# Interface edits to a minibinder against ATP synthase assembly factor 1

The target was ATP synthase mitochondrial F1 complex assembly factor 1 from Thalassiosirophycidae.

Target sequence: MSSAAPIRIHTHTSRLLSSASIDSTRRPPGIRFVKPHDVHHRRPSTISSPPFVTTSSLQIRSNFSYAGPRKLQDILKTELIEGKTKSEIQDLWLTYHEGKEKIHGLSLDGAKAKTVLSRAAQCPFFIHPVFRDEGHFMIVSQFQAPNHFLLAFLEDYQMDPSRAQPLLTVSVFDDLADSKDLALVRCDIINQGIEEDEGYKLCQCLLGDYSDEDDFRLVHLFNKKPDAFNVDEYLKEREKSWK

Starting binder: MKMSKKEKKKRFKKFEKKLKKMMRKLKKRKKKKKGKKDEDDDEDDYMEYLDEMLLRLMYILYLLFKRMYR

A model of the two together, with the target as the first chain:
Amino acid sequence: MSSAAPIRIHTHTSRLLSSASIDSTRRPPGIRFVKPHDVHHRRPSTISSPPFVTTSSLQIRSNFSYAGPRKLQDILKTELIEGKTKSEIQDLWLTYHEGKEKIHGLSLDGAKAKTVLSRAAQCPFFIHPVFRDEGHFMIVSQFQAPNHFLLAFLEDYQMDPSRAQPLLTVSVFDDLADSKDLALVRCDIINQGIEEDEGYKLCQCLLGDYSDEDDFRLVHLFNKKPDAFNVDEYLKEREKSWK
Amino acid sequence: MKMSKKEKKKRFKKFEKKLKKMMRKLKKRKKKKKGKKDEDDDEDDYMEYLDEMLLRLMYILYLLFKRMYR
Repeated sequence: MSSAAPIRIHTHTSRLLSSASIDSTRRPPGIRFVKPHDVHHRRPSTISSPPFVTTSSLQIRSNFSYAGPRKLQDILKTELIEGKTKSEIQDLWLTYHEGKEKIHGLSLDGAKAKTVLSRAAQCPFFIHPVFRDEGHFMIVSQFQAPNHFLLAFLEDYQMDPSRAQPLLTVSVFDDLADSKDLALVRCDIINQGIEEDEGYKLCQCLLGDYSDEDDFRLVHLFNKKPDAFNVDEYLKEREKSWK
Repeated sequence: MKMSKKEKKKRFKKFEKKLKKMMRKLKKRKKKKKGKKDEDDDEDDYMEYLDEMLLRLMYILYLLFKRMYR
């Protein structure tokens, strides 16, 4: 299950890219409660307990606006990739993101990105398990047109929908999709409770859910006939492929 | 699931109340806007889009929670 098959990691270091990413200070004020998500050691269940998110002075909206980079130009000086090939731009993008905290870079073929974005516009919601040694927890994704996904803990909605806050965002920049058959994907981890590799895996799974025909059938069912969506069967199938 | 049936029911009822409140709030907002429409109000249209999206999501989650916590 590879989301970006032709990608090769090179040791190119580029100082041409800048992060216009979301400020990690979006954490709620008050006591930060990260440990419950980092220590899921004895609670194997379909629903895990996220950390307490304390917002003592702010009313948290149940709908949240996009909190990551809005345009490719917020990250990348587009004049500096003029004349470069698809492969060169992929290498530049991946090298820029290598080793940086709270951000990940991926890429897609432009045709695949168009499919992902078109399908996400029609079926904007899905759920994604994250598996740890002692069990799993669920993430909810929400597509916000034209090219952004917001992800949050499912349990935050269960406890208080008005307090759900974004955990990470995934931006699909299709600026080069027509000219170079390339889309650049940026993941920003903007809240606590998820590890770096889990954020990367979530991004891959999300893109796969919208691009792979069998996985998209589940996304479509979730959006169009949620009464027929079987969470337990879905979890069993996803646990098999998580590793 | 490690949560008691009583606690699951309590969380579900709390979610249901918030969904109903959101539905009423958005209904009221739509009635006010039906009276007049400004062509140049693109930001208000986008915020309305986001509100509609959230309501759809909450309803989907409501259906899932209803089945999970019966």

All structures and binding effects described here were predicted by computer, and none was measured in a lab.

## Helix 1 and the middle of helix 2

The first mutant, p.Arg11Asn + p.Lys18Arg, came out equivalent to the starting design in predicted binding. On binder helix 1, Arg11 had formed a salt bridge with target Glu155 and rested against Met159, whereas the shorter, neutral Asn11 found no lasting partner. Arg18 kept the lysine's salt bridge to target Asp160 and traded contact with Pro161 for a hydrogen bond to the Met159 backbone. Either the Glu155 bridge mattered little or the new bond offset its loss. The starting sequence remained the working design.

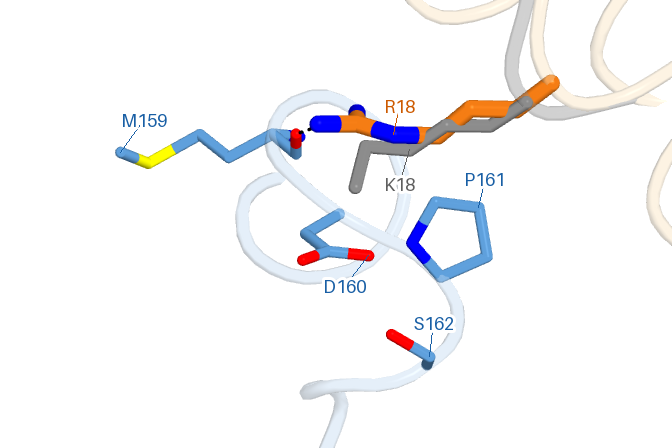
The p.Lys18Arg edit, with the old side chain in gray, the new one in orange, and target Met159, Asp160, Pro161 and Ser162 in blue. Here and below, any dashes link polar atoms that lie close in one sampled model; only those that persist from model to model count as bonds in the text.

Introducing p.Ile60Trp on helix 2 gave no real shift in predicted binding. Ile60 had sat against target Phe125, Phe222 and Pro226, and the much larger indole exchanged Phe222 for Asn223. The binder moved, gaining helix 1 contacts while its Leu57, Leu61 and Leu64 lost target Val140, Leu154 and Phe222, respectively. Gains and losses may have cancelled, and the edit was not kept.

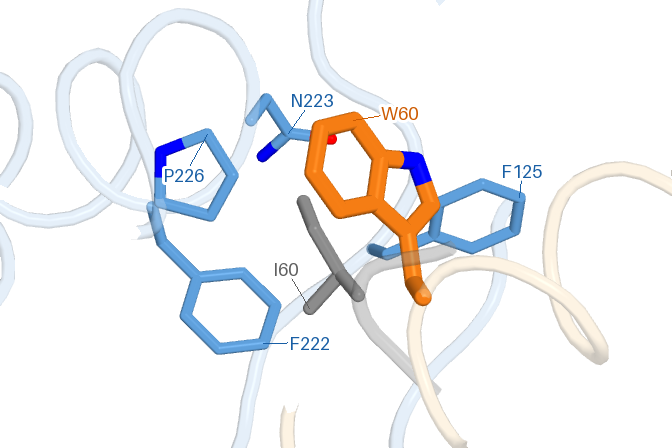
The p.Ile60Trp edit beside target Phe125, Phe222, Asn223 and Pro226.

Summed up briefly, the prediction for p.Phe15Ala + p.Leu54Pro was far worse. Binder Phe15 had lain against target Tyr157 and Pro161, while Leu54 only grazed Tyr157. The mutant could not be placed reliably on the target, so there were no new contacts to read. Losing the aromatic ring or disrupting helix 2 with proline could each have been responsible.

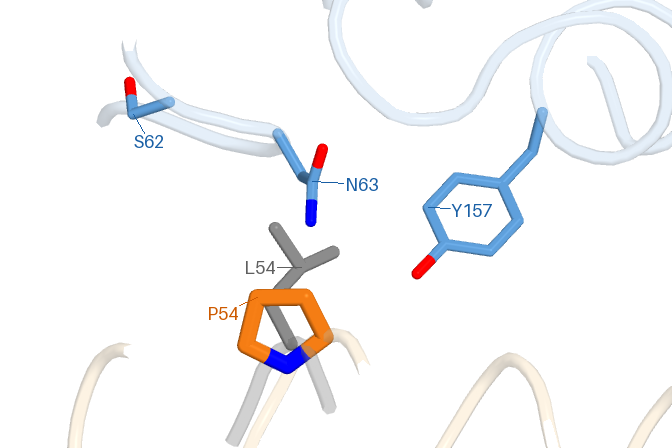
The p.Leu54Pro edit with target Ser62, Asn63 and Tyr157.

The outcome of p.Arg11Gln + p.Lys18Arg for predicted engagement of the target was essentially no change. Binder Gln11 stayed against target Met159 but lacked the salt bridge to Glu155, and Arg18 again paired with target Asp160 and bonded to the Met159 backbone. A charge at binder position 11 thus looked dispensable, at least alongside Arg18. Neither edit was carried forward.

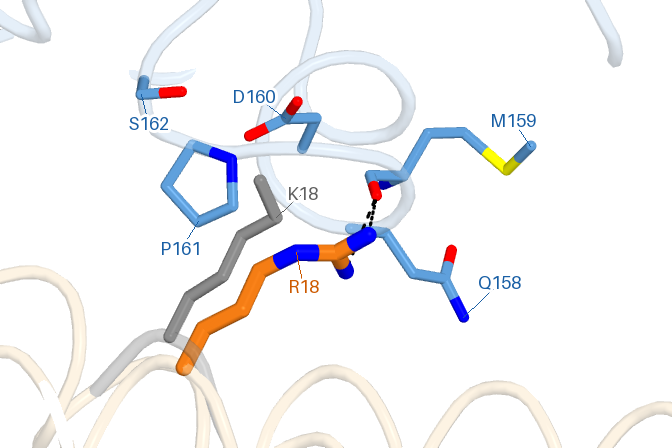
The p.Lys18Arg edit next to the target stretch from Gln158 to Ser162.

## Around binder Leu57

With p.Leu57Phe present, the binder's modelled hold on the target loosened. The ring touched the same target residues as the leucine, namely Phe125, Val140 and Tyr157, but the binder shifted. Despite some new contacts, its Arg11 and Lys18 lost their salt bridges and its Phe15 left target Tyr157. The site seemed to accommodate the extra bulk only at the expense of helix 1.

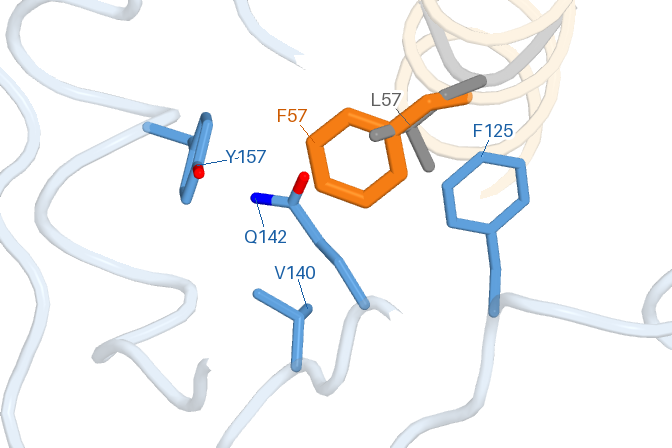
The p.Leu57Phe edit among target Phe125, Val140, Gln142 and Tyr157, with the old binder laid onto the new pose.

Against the working design, p.Leu57Ile + p.Phe65His was predicted to be far worse, and no dependable binding arrangement emerged. Isoleucine branches close to the backbone, which may have spoiled the fit among target Phe125, Val140 and Tyr157. Histidine put a more polar ring where binder Phe65 had met target Leu154 and Gln158. The two effects could not be separated.

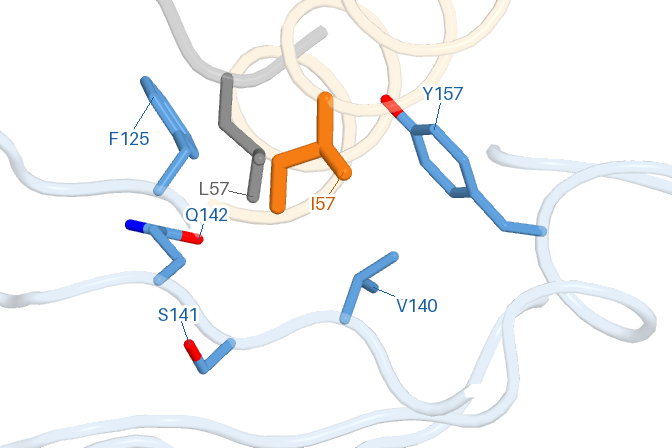
The p.Leu57Ile edit with target Phe125, Val140, Ser141, Gln142 and Tyr157.

Putting in p.Leu57Arg + p.Leu61Phe brought a steep decline in predicted binding, again without a trustworthy pose. Arginine probably forced a charge into the hydrophobic site that binder Leu57 had filled. One helical turn along, Leu61 had nestled against target Leu154 and Tyr157, and a larger ring there may have added crowding.

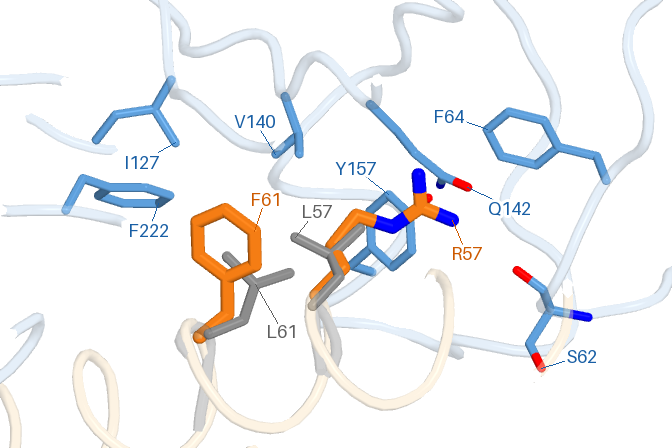
The p.Leu57Arg + p.Leu61Phe mutant laid onto the earlier design's pose, near target Ile127, Val140, Tyr157 and Phe222.

## Along the binding face of helix 2

In a word, the prediction for p.Tyr46Gln was neutral. Binder Tyr46 had only brushed target Gln144 and Ala145, and the glutamine made no persistent contact. Binder Leu50 lost target Gln144, while binder Leu64 picked up target Val231. The tyrosine appeared to contribute little at this edge, and the working design stayed as it was.

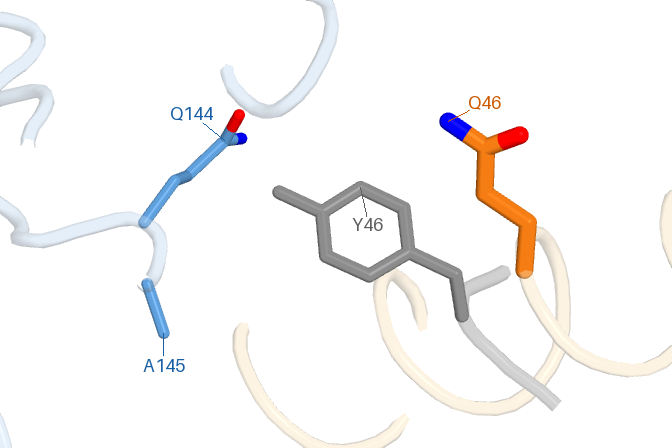
The p.Tyr46Gln edit beside target Gln144 and Ala145.

For predicted engagement of the target, the outcome of p.Phe65Met was an improvement. Binder Phe65 had touched target Leu154 and Gln158. Methionine kept only Gln158, which binder Phe15 now reached as well. A slim, flexible side chain may have settled against this target helix more easily than a rigid ring, although the contacts alone did not explain the gain. This mutant became the working design.

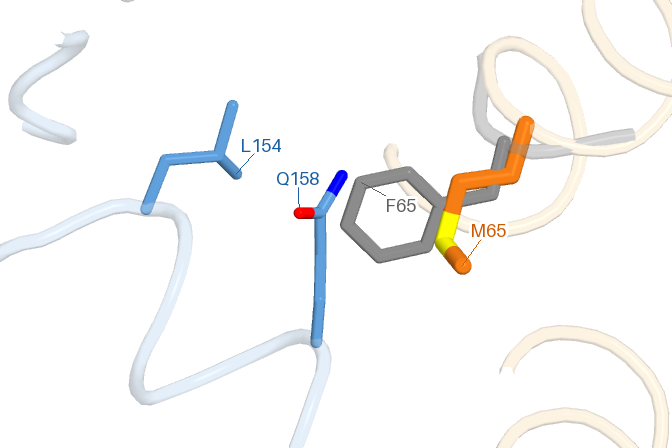
The p.Phe65Met edit with target Leu154 and Gln158.

Once p.Leu57Asn was added, the binder's computed hold weakened drastically, and no credible complex was found. Asparagine is close to leucine in size, but its amide needs hydrogen-bond partners that the largely nonpolar surface of target Phe125, Val140 and Tyr157 probably could not supply. Taken with the phenylalanine result, this suggested that the site was sensitive to both polarity and shape.

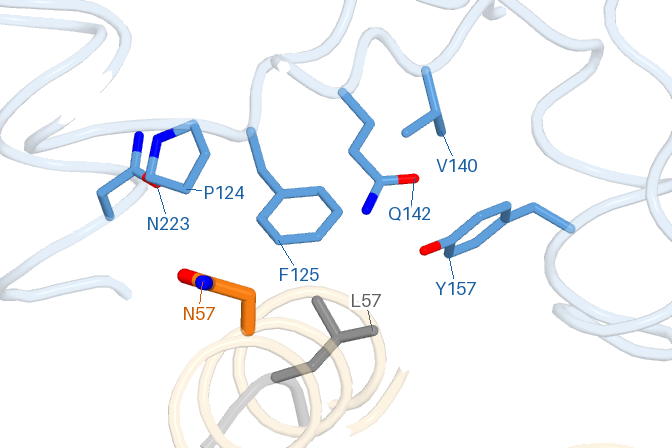
The p.Leu57Asn edit among target Phe125, Val140, Gln142 and Tyr157.

Compared with the working design, p.Arg11Val + p.Met53Lys was predicted to bind worse. Binder Val11 touched target Gln158 and Met159 but could not form the salt bridge to Glu155. Binder Met53 had covered target Pro124 and Phe125; lysine gave up Pro124, reached Gln142 and bonded to the Phe143 backbone. The pose shifted, and binder Ile60 came off target Phe125. Since losing the Glu155 bridge had been tolerated before, disturbed packing around Phe125 was a plausible cause, though neither edit was tested alone.

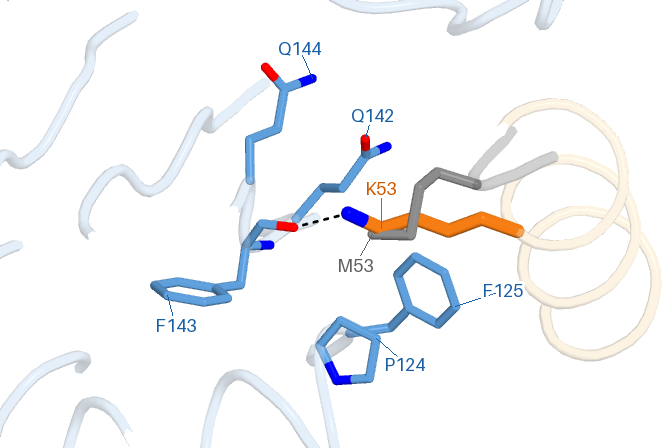
The p.Met53Lys edit with target Pro124, Phe125, Gln142, Phe143 and Gln144.

Introducing p.Arg56Leu produced a large drop in predicted binding. Binder Arg56 had stretched across target Pro124 and Phe125, while leucine kept Phe125 and met target Leu16 instead of Pro124. The binder moved, and its Tyr49 lost a hydrogen bond to the target Ala145 backbone. Arginine's long stem and water-friendly tip may have suited this spot better than a short, wholly hydrophobic side chain.

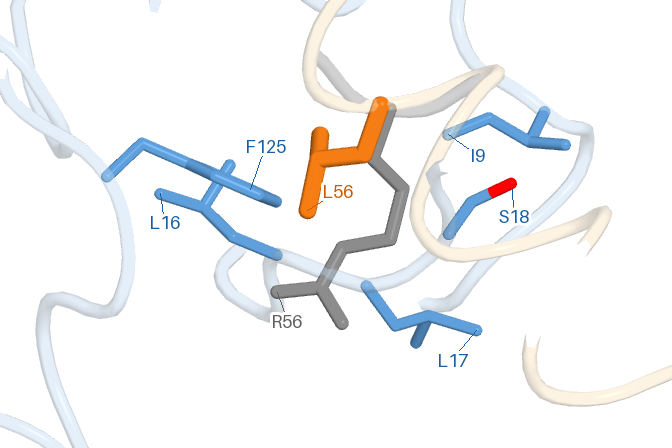
The p.Arg56Leu edit near target Ile9, Leu16, Leu17, Ser18 and Phe125, with the old binder laid onto the new pose.

If I had to sum up the prediction for p.Arg11Gly + p.Leu63Gln in a word, it would be worse. Glycine lost the arginine's contacts with target Glu155 and Gln158 and may also have destabilized helix 1. Binder Gln63 kept the leucine's contact with target Pro226 and added Asp227, but offered the proline ring a more polar partner. Either edit could have carried the cost.

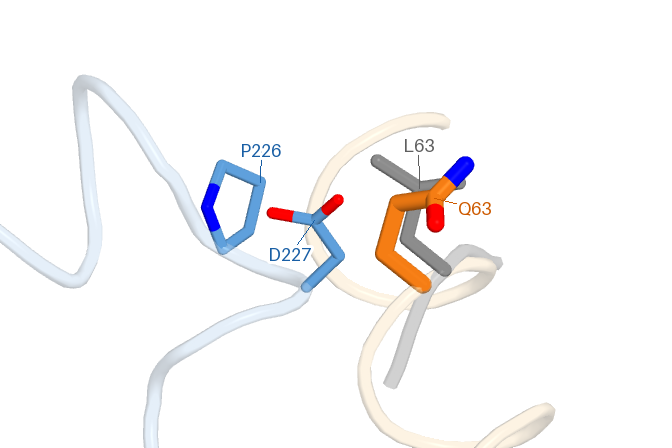
The p.Leu63Gln edit beside target Pro226 and Asp227.

The result of p.Tyr46Trp + p.Leu50Ile for modelled engagement was a loss. Binder Tyr46 had skimmed target Gln144, and tryptophan found no stable contact despite its size. Binder Leu50 had leaned on target Ser65 and Gln144, whereas isoleucine hardly reached Asn63 and Gln144. Thinner packing at this end of the helix may have accounted for the decline.

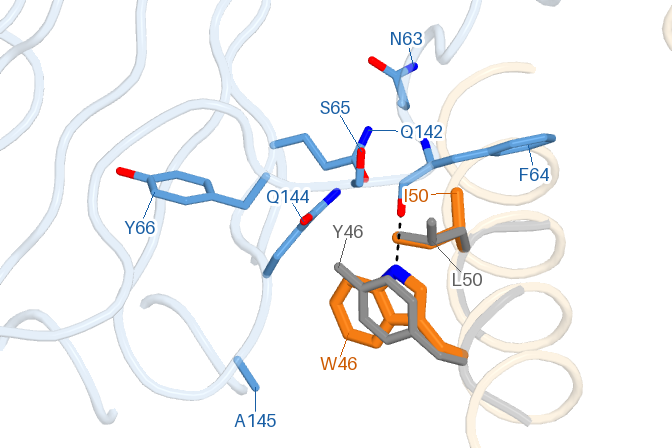
The p.Tyr46Trp + p.Leu50Ile edits with target Asn63, Ser65, Gln144 and Ala145.

## The target's Phe222 to Asp232 stretch and neighboring patches

With p.Leu54Met + p.Arg67Gln in place, the binder's predicted hold tightened. Met54, like the leucine before it, made only glancing contact with target Tyr157 and Pro161. Binder Arg67 had hydrogen-bonded to the backbone of target Asp227 and Phe229; glutamine bonded to that of Phe229 and Val231 and also rested on Val231. Its amide can both donate and accept hydrogen bonds, which may suit exposed backbone. The pose shifted, moving binder Leu64 from target Phe222 to Ile127 and Leu154. Neither edit was isolated, and both joined Met65 in the working design.

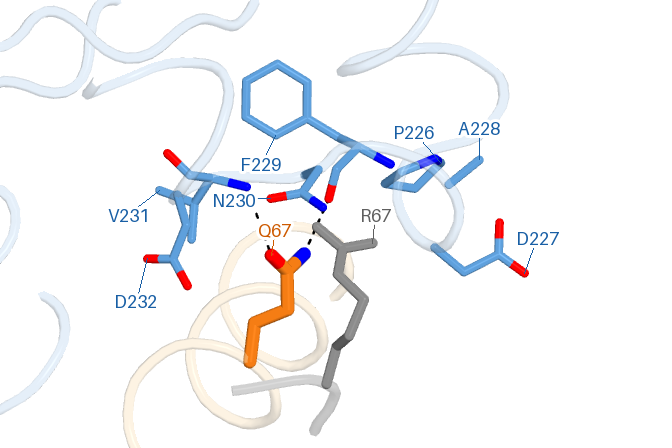
The p.Arg67Gln edit along the target stretch from Pro226 to Asp232.

Set against that working design, p.Lys14Arg + p.Ile60Leu was equivalent in predicted binding. Binder position 14 stayed positive and stayed at the fringe of target Met159 and Asp160. Leu60 retained the isoleucine's target partners, Phe125, Phe222 and Pro226, although the binder shifted and its Leu63 lost target Asp227. Both swaps preserved the local chemistry, and neither was kept.

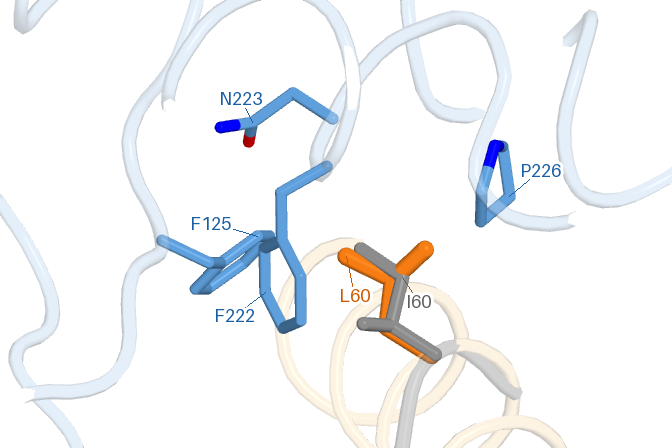
The p.Ile60Leu edit among target Phe125, Phe222, Asn223 and Pro226, with the old binder laid onto the new pose.

Bringing in p.Phe15Glu + p.Arg56Phe caused a severe decline in predicted binding and left the binder's placement uncertain. Glutamate put a charge where binder Phe15 had covered target Tyr157 and Pro161. Phe56 removed a positive charge near target Lys224, but also replaced the flexible side chain lying over target Pro124 and Phe125 with a rigid ring. Any relief from repulsion was apparently outweighed by the cost of one or both edits.

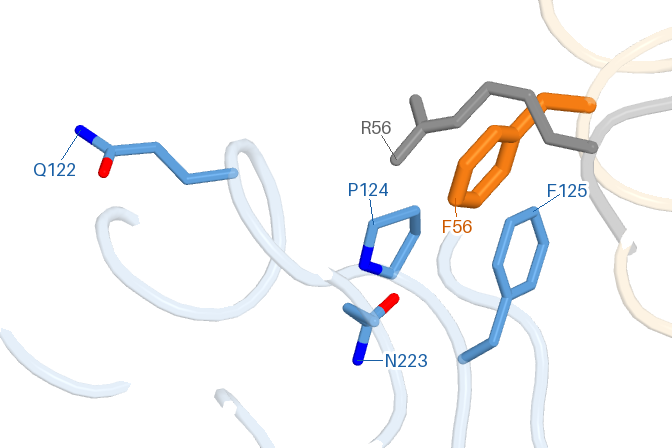
The p.Arg56Phe edit near target Gln122, Pro124, Phe125 and Asn223, with the mutant laid onto the earlier design's pose.

## The whole interface

The best design was p.Leu54Met + p.Phe65Met + p.Arg67Gln. It was predicted to bind far better than the starting sequence, and its interface was modelled with confidence.

Final binder: MKMSKKEKKKRFKKFEKKLKKMMRKLKKRKKKKKGKKDEDDDEDDYMEYLDEMMLRLMYILYLLMKQMYR

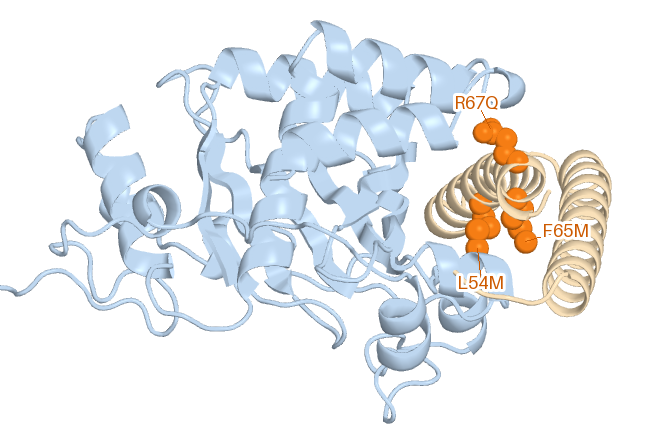
The final complex, with the target in pale blue, the binder in pale orange and the side chains that differ from the start as orange spheres.

The predictions favored a hydrophobic stripe on binder helix 2, centered on a leucine at position 57 against target Phe125, Val140 and Tyr157. Binder Met53, Leu61, Leu63 and Leu64 extended that stripe, and position 60 accepted isoleucine, leucine or tryptophan. Arginine was preferred at binder position 56, over target Pro124 and Phe125. Toward the end of the helix, the favored residues were a flexible methionine at 65 and a backbone-bonding glutamine at 67, the latter tested only with Met54.

On helix 1, the favored designs kept Phe15 against target Tyr157 and Pro161, with a positive residue at 18 facing target Asp160. Binder positions 11, 14 and 46 tolerated the polar replacements tried.

The clearest things to avoid in the binder were a polar or aromatic residue at 57 and leucine at 56. Proline at 54, lysine at 53 and loss of the ring at 15 also looked unfavorable in the predictions, though each was seen only alongside another edit.